Q: A phenylalanine on a strand of the Fels-1 prophage protein lies amid the site this nanobody covers. What are the starting sequences?

Target: MSTELKEKLITLLEEQFLTAADMQNFEAVLTAKIREQGWFLQKNFTVIGLSDGRNGRVDYMVTTRTGEKCAIEADNRSPRKRSLLKLSELPAGVSGFVLLKDGKQPLRYCVNGVDVIRATQFRC

Nanobody: QVQLQESGGGLVQAGGSLRLSCAASGGTFIINNMAWFRQAPGKAREFAAGINTSTGTIDYEDSVKGRFTISRDNAKNTMYLQMNSLKPEDTAVYYCAALVNLPDIPLSTMPLYFYWGKGTQVTVSS

Predicted complex (target, then binder):
């Protein structure tokens, strides 16, 4: 269920090129693409009850009109440990992935059950 | 993990009252937005009442306004729904929903709520 939204988001982002030099425009492009789908985008979304006793903030939470949710942690070249923790501890039915904003070529892999993708940085 | 637990549901005669409670537990936190949604048999889940505790904003669905009162006990992180003058049309499963930081949008925006309880049945006999 929520995996379907995650895959749609990954596909959507793979269609967009964002260079490292265009990082200030990244959020505007993401926002516009999510709104084109008729979805909600929430920034700095607070997730509580994490196993380390602290609250976490995921960079983005995408919600469809039917309430499907997928979190995005936008990291530079590699996934931060904190990003992986937050995404691995989302409530049941909420998916998430790490989007790498920087790097040489597209890739997709998994760390501790969390997908990590670099969809956008084909031009250097 | 955050857990929402509803209580106080049951069977009541028309014109009667019930008080629902929603207790939030599972860590140290402040929840700013809580709401009650209800789902009657064969119908979509719909907003009944909501509260934003950081702004003091309260909102009610029109059909319950004046009969239902939402409140919160800040010390217990618990939300209440006092339901008076109950009608058979109020028969539904009542769900507690919560969101820690809701943008400046209506409390009734159901898809944005993140934490949900399992629901409590309210049945109003005629």
């Amino acid at each position: 269920m929520s995996t379907e939204l995650k895959e749609k988001l990954i596909t959507l982002l793979e269609e967009q090129f964002l260079t490292a030099a265009d990082m200030q425009n990244f959020e505007a492009v993401l926002t516009a693409k999510i709104r084109e789908q008729g979805w909600f985008l929430q920034k700095n979304f607070t997730v509580i009850g994490l196993s380390d006793g602290r609250n976490g903030r995921v960079d983005y939470m995408v919600t469809t009109r039917t309430g499907e949710k997928c979190a995005i942690e936008a990291d530079n070249r590699s996934p931060r440990k904190r990003s992986l923790l937050k995404l691995s501890e989302l409530p049941a039915g909420v998916s998430g992935f790490v989007l790498l904003k920087d790097g040489k070529q597209p890739l997709r892999y998994c760390v501790n059950g969390v997908d990590v993708i670099r969809a956008t940085q084909f031009r250097c | 993990q955050v857990q929402l637990q509803e209580s106080g549901g049951g069977l009541v005669q028309a014109g009667g009252s019930l008080r629902l409670s929603c207790a939030a537990s599972g860590g140290t936190f402040i929840i700013n937005n809580m709401a009650w949604f209800r789902q009657a048999p064969g119908k979509a889940r719909e907003f009944a009442a909501g509260i934003n505790t950081s702004t003091g904003t309260i909102d009610y669905e029109d059909s319950v306004k004046g009969r239902f009162t939402i409140s919160r006990d800040n010390a217990k992180n618990t939300m209440y729904l006092q339901m008076n003058s109950l009608k058979p049309e109020d028969t539904a499963v009542y769900y507690c929903a919560a969101l820690v930081n809701l943008p400046d949008i209506p409390l009734s925006t159901m898809p944005l709520y993140f934490y949900w309880g399992k629901g409590t049945q309210v049945t109003v006999s005629s």

A: Numbering runs sequentially along each chain. All structures and effects on binding here are computed, not measured. That phenylalanine is the target's Phe45, and the nanobody meets it and the nearby Phe40 through CDR3, while CDR1 leans on target Ile48.

Q: What does P103D/Y113W do in CDR3?

A: Predicted binding is stronger. Pro103 brushes target Gln42, whereas Asp103 brushes Lys43, whose charge could suit it. Trp113 only grazes target Lys69, losing the backbone hydrogen bond Tyr113 makes there, and binder Leu99 leaves target Phe45. These contacts do not explain the gain. The mutant becomes the current lead.

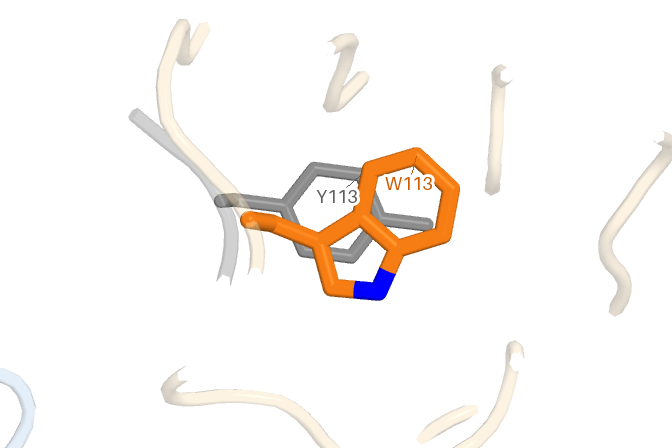
Y113W is shown with no target residue near enough to draw; close-ups use gray for old side chains, orange for new and blue for the target. Throughout, dashed lines are the polar contacts of just the one model drawn; the description keeps to bonds found in a majority of the models.

Q: And I105N/P111Y, also in CDR3?

A: The modelled interaction gets much weaker, and no reliable pose emerges. In the lead, Ile105 skims target Gln42, while Pro111 rests against Arg65 and hydrogen-bonds through its backbone to Lys69. Losing proline's rigidity may unsettle the loop, though Asn105 could contribute.

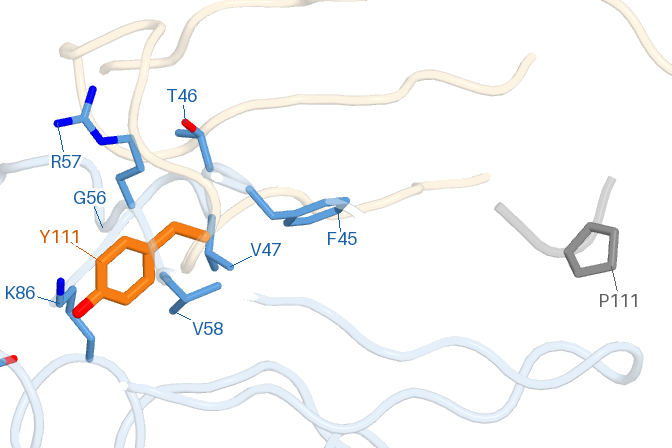
P111Y is laid onto the earlier pose, with target residues including Phe45, Val47 and Arg57.

Q: How does I30L/P111Q/F114M fare?

A: Predicted binding is far weaker. In CDR1, Leu30 gives up Ile30's contacts with target Ile48 and Asn55. Gln111 keeps the bond to target Lys69 and adds one to Arg65's backbone. Met114 occupies much the same largely hydrophobic patch as Phe114, formed by target Phe45, Lys69, Pro91 and Val94, trading Val47 for Met61. Flexible chains may fit less snugly than the rings they replace, but no single replacement can be blamed.

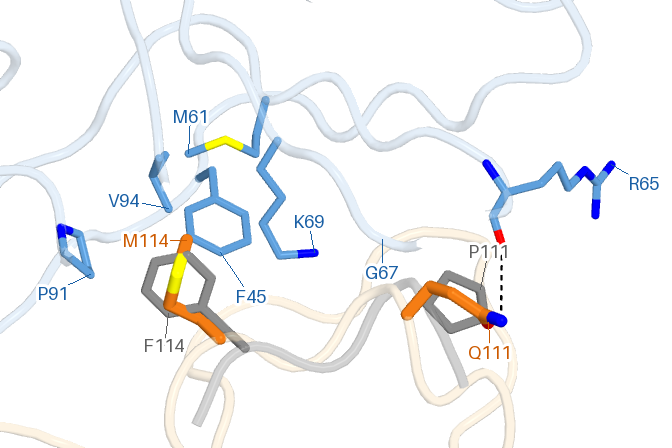
F114M and P111Q appear with target Phe45, Met61, Arg65, Lys69, Pro91 and Val94.

Q: What about I30F/L112Y?

A: The modelled interaction gets weaker. Phe30 loses target Asn55 and scarcely reaches Ile48. In CDR3, Tyr112 lies against target Phe40 and Gln42 as Leu112 does, but binder Thr109 comes off Phe40, perhaps displaced by the larger ring. New hydrogen bonds from binder Gln1 do not compensate.

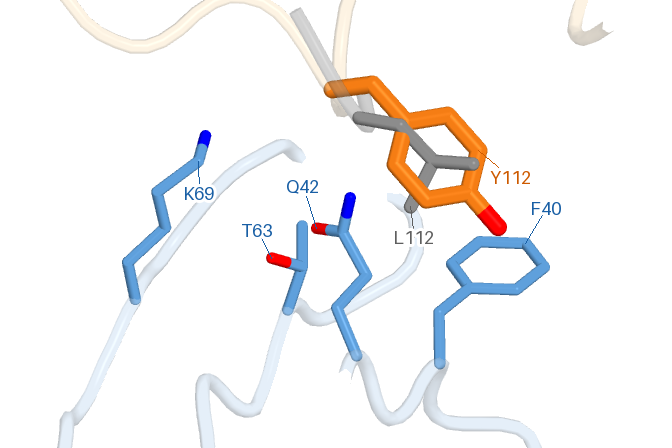
L112Y is shown with target Phe40, Gln42, Thr63 and Lys69.

Q: What happens with V100A/W113Y?

A: Predicted binding is essentially unchanged, so the lead stays. Ala100 in CDR3 still sits against target Thr46 and Ile48, and Tyr113, like Trp113, hardly touches Lys69. Binder Asn101 gains hydrogen bonds to the target backbone at Asn44 and Thr46. Both positions seem to have some latitude, unless the effects cancel.

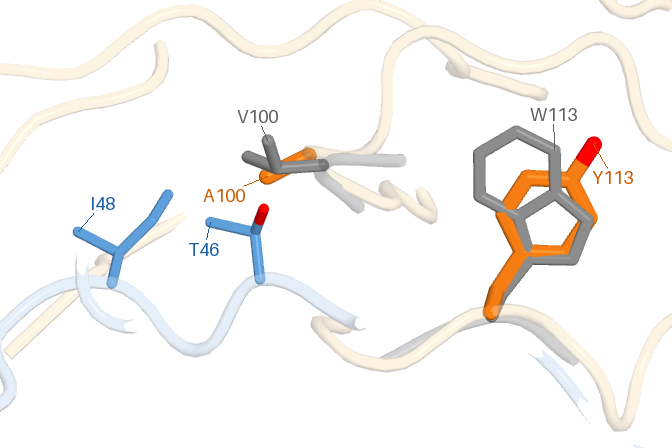
V100A and W113Y are shown with target Thr46 and Ile48.

Q: And V100W/L112Q?

A: The modelled interaction gets far weaker, leaving no dependable pose. Tryptophan may be too bulky for Val100's place against target Thr46 and Ile48, and polar glutamine may be a poor substitute for Leu112 beside target Phe40. Either could account for it.

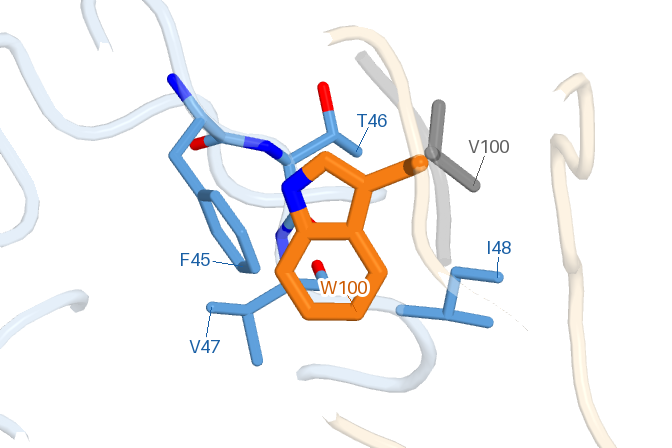
V100W is overlaid on the earlier pose beside target Phe45, Thr46, Val47 and Ile48.

Q: What comes of T28P/L99S/T109R?

A: Predicted binding is much weaker, and the nanobody cannot be placed with confidence. In the lead, Thr28 of CDR1 grazes target Ile48; in CDR3, Leu99 grazes Gln42 and Thr109 rests on Phe40. Proline restricts the backbone, serine removes hydrophobic bulk and arginine adds a long charged chain, so the cause stays open.

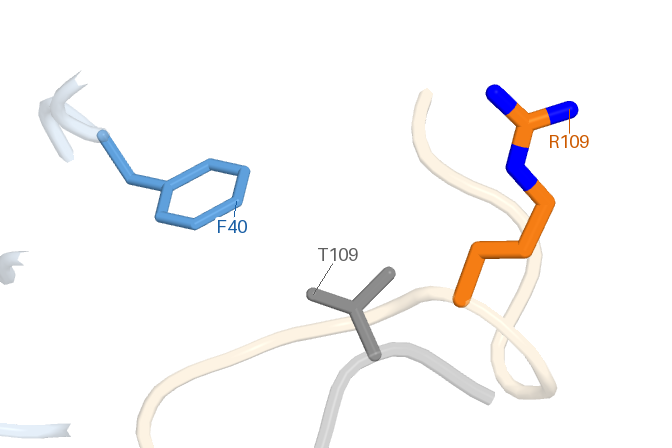
T109R is laid onto the earlier pose next to target Phe40.

Q: How about L99V/I105L?

A: The modelled interaction gets stronger. Both old side chains merely brush target Gln42. Now Val99 lies against target Phe45 and Leu105 against Phe40, and binder Asn101 gains a backbone hydrogen bond to Gln42, although Leu112 leaves that residue. Reshaping these aliphatic side chains plausibly lets them cover the aromatic rings better. The pair is carried forward in the current lead.

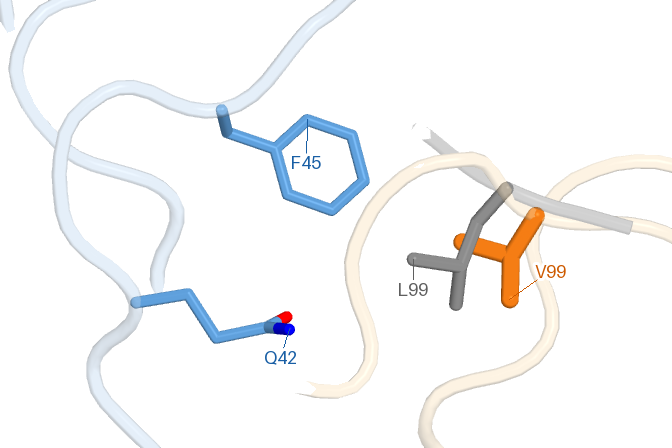
L99V is shown with target Gln42 and Phe45.

Q: What does T28I/I30S/G56N do?

A: Predicted binding is weaker. None of these positions touches the target steadily in the current lead. Ile28 and Ser30 make glancing contact with target Ile48, Ser30 also with Asn55, and Asn56 in CDR2 stays clear. Binder Phe29 loses its hold on Ile48, which may be the real cost.

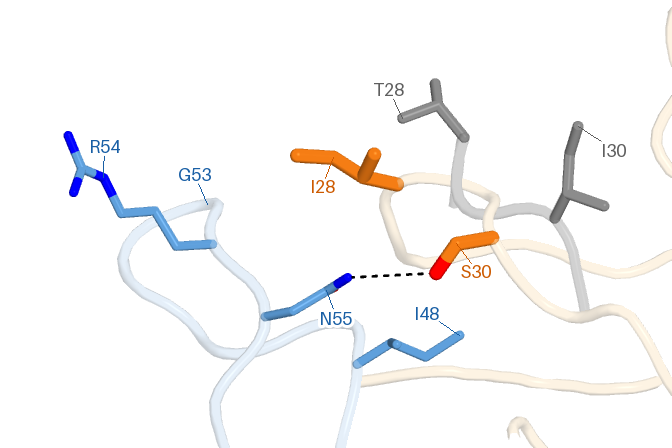
T28I and I30S appear with target Ile48, Gly53, Arg54 and Asn55.

Q: And N52D/T55G/M110F?

A: Here predicted binding is stronger. Positions 52 and 55 in CDR2 have no lasting target contact before or after. In CDR3, Phe110 just reaches target Thr66, which Met110 does not. So little contact hardly explains the gain, and an effect on loop shape is only a guess. All three replacements join the current lead.

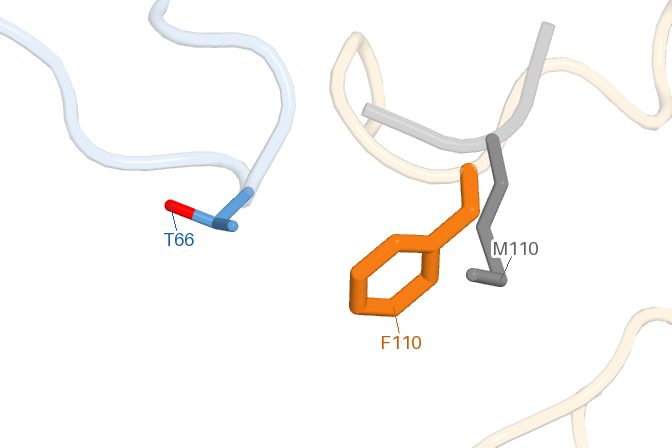
M110F is shown beside target Thr66.

Q: What is the effect of L112I/F114R?

A: The modelled interaction gets much weaker, and the nanobody sits differently. Ile112 meets target Gln37 instead of Leu112's partners, Phe40 and Thr63. Arg114 holds none of Phe114's contacts with target Phe45, Val47, Met61, Lys69, Pro91 and Val94. A positive charge probably suits that greasy patch, edged by lysine, badly.

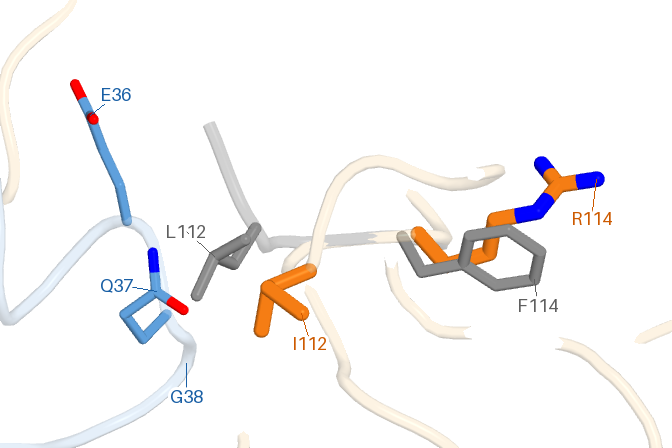
F114R and L112I are shown near target Glu36, Gln37 and Gly38, with the old binder laid onto the new pose.

Q: What about F114I/Y115F?

A: Predicted binding is far weaker, with no trustworthy pose. Isoleucine is hydrophobic but may not fill the patch as Phe114's flat ring does. Its CDR3 neighbour Tyr115 lies against target Ile48 and Pro91 and hydrogen-bonds to Ile48's backbone; phenylalanine lacks the hydroxyl for that bond.

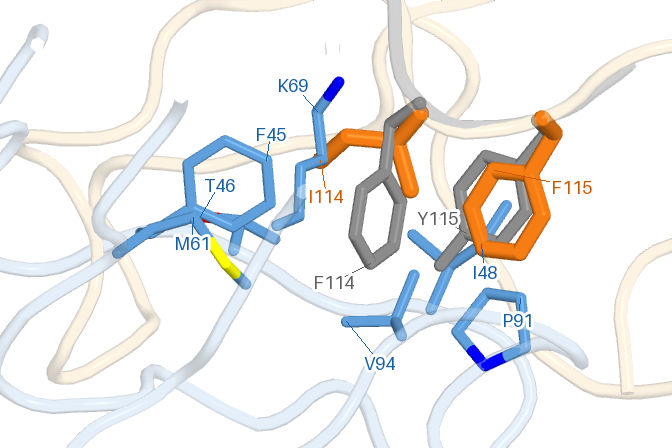
F114I and Y115F are overlaid on the earlier pose with target Phe45, Ile48, Met61, Lys69, Pro91 and Val94.

Q: How does P111E/L112V turn out?

A: The modelled interaction gets much weaker, and the pose shifts. Glu111 keeps target Phe40 and the backbone bond to Lys69 but loses Arg65, despite their opposite charges. The shorter Val112 keeps Phe40 but not Thr63, and binder Asn101 slips off target Phe45. Proline's shape and leucine's reach may both matter.

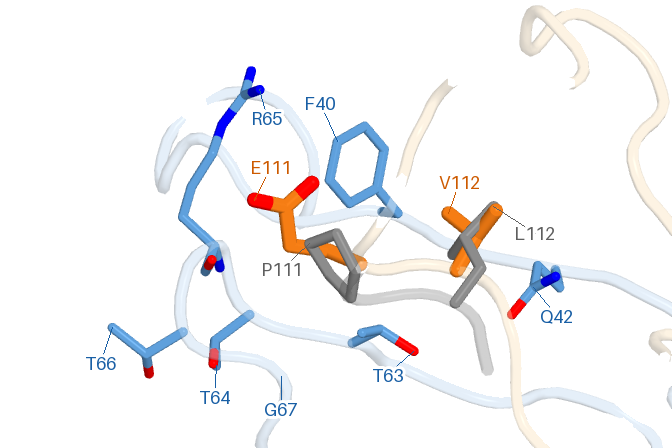
P111E and L112V appear with target Phe40, Gln42, Thr63 and Arg65.

Q: And I31A/L102N?

A: Predicted binding is much weaker. In CDR1, Ala31 loses Ile31's contact with target Ile48, and in CDR3, Asn102 loses Leu102's light touch on Gln42. Binder Asp103 gains a hydrogen bond to Gln42, but Asn101 loses its own, and Leu112 leaves target Phe40 and Thr63. The original hydrophobic side chains may help brace CDR3.

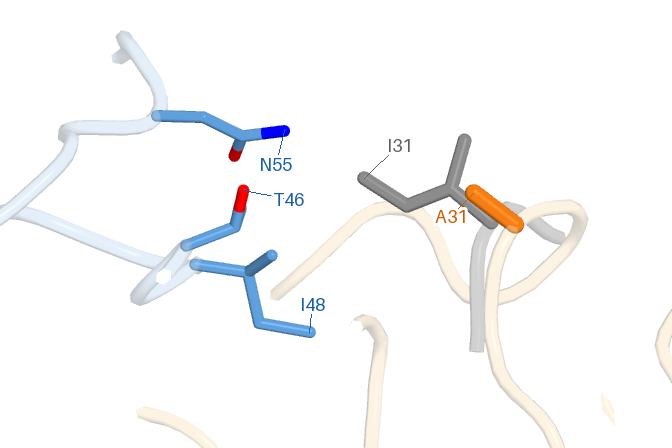
I31A is shown with target Thr46, Ile48 and Asn55.

Q: What does P106S/L112A do?

A: The modelled interaction gets far weaker, in a different pose. Position 106 in CDR3 has no steady target contact with either residue. Ala112 ends up against target Gln37, away from Phe40 and Thr63. Alanine is probably too short to replace leucine there, though losing Pro106 may also loosen the loop.

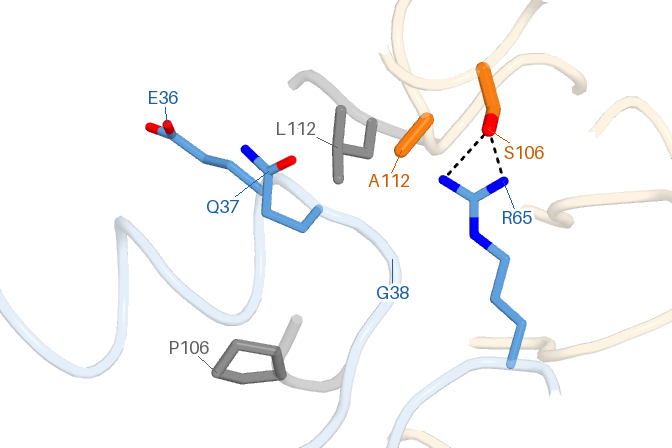
L112A and P106S are shown with target Glu36, Gln37, Gly38 and Arg65, the old binder laid onto the new pose.

Q: Which design is best overall?

A: The one carrying N52D/T55G/L99V/P103D/I105L/M110F/Y113W. Its predicted binding is far stronger than the starting nanobody's, and its interface is modelled with confidence.

Final sequence: QVQLQESGGGLVQAGGSLRLSCAASGGTFIINNMAWFRQAPGKAREFAAGIDTSGGTIDYEDSVKGRFTISRDNAKNTMYLQMNSLKPEDTAVYYCAAVVNLDDLPLSTFPLWFYWGKGTQVTVSS

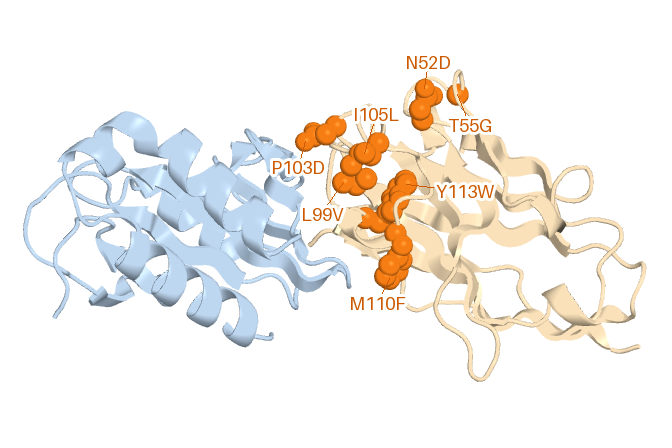
The final complex has the target in pale blue, the binder in pale orange and side chains that differ from the start as orange spheres.

Q: What does this target want from a binder?

A: The predictions favor hydrophobic side chains of well-matched shape, mostly on CDR3. Binder Phe114 fills the patch around target Phe45, with Val99 also on that ring, while Leu105, Pro111 and Leu112 cover target Phe40. Binder Phe29, Ile31 and Tyr115 gather on target Ile48. Hydrogen bonds involving backbone tie binder Asn101 to target Gln42 and Thr46, Tyr115 to Ile48, and Pro111 and Trp113 to Lys69.

They favor keeping proline at binder position 111, leucine at 112 and phenylalanine at 114, since every mutant altering these is predicted to bind more weakly, though always alongside other replacements. Position 100 appears to want something small, and 113 accepts tyrosine or tryptophan. They argue against charge at 114, bulk at 100 and trading hydrophobic packing for extra polar contacts.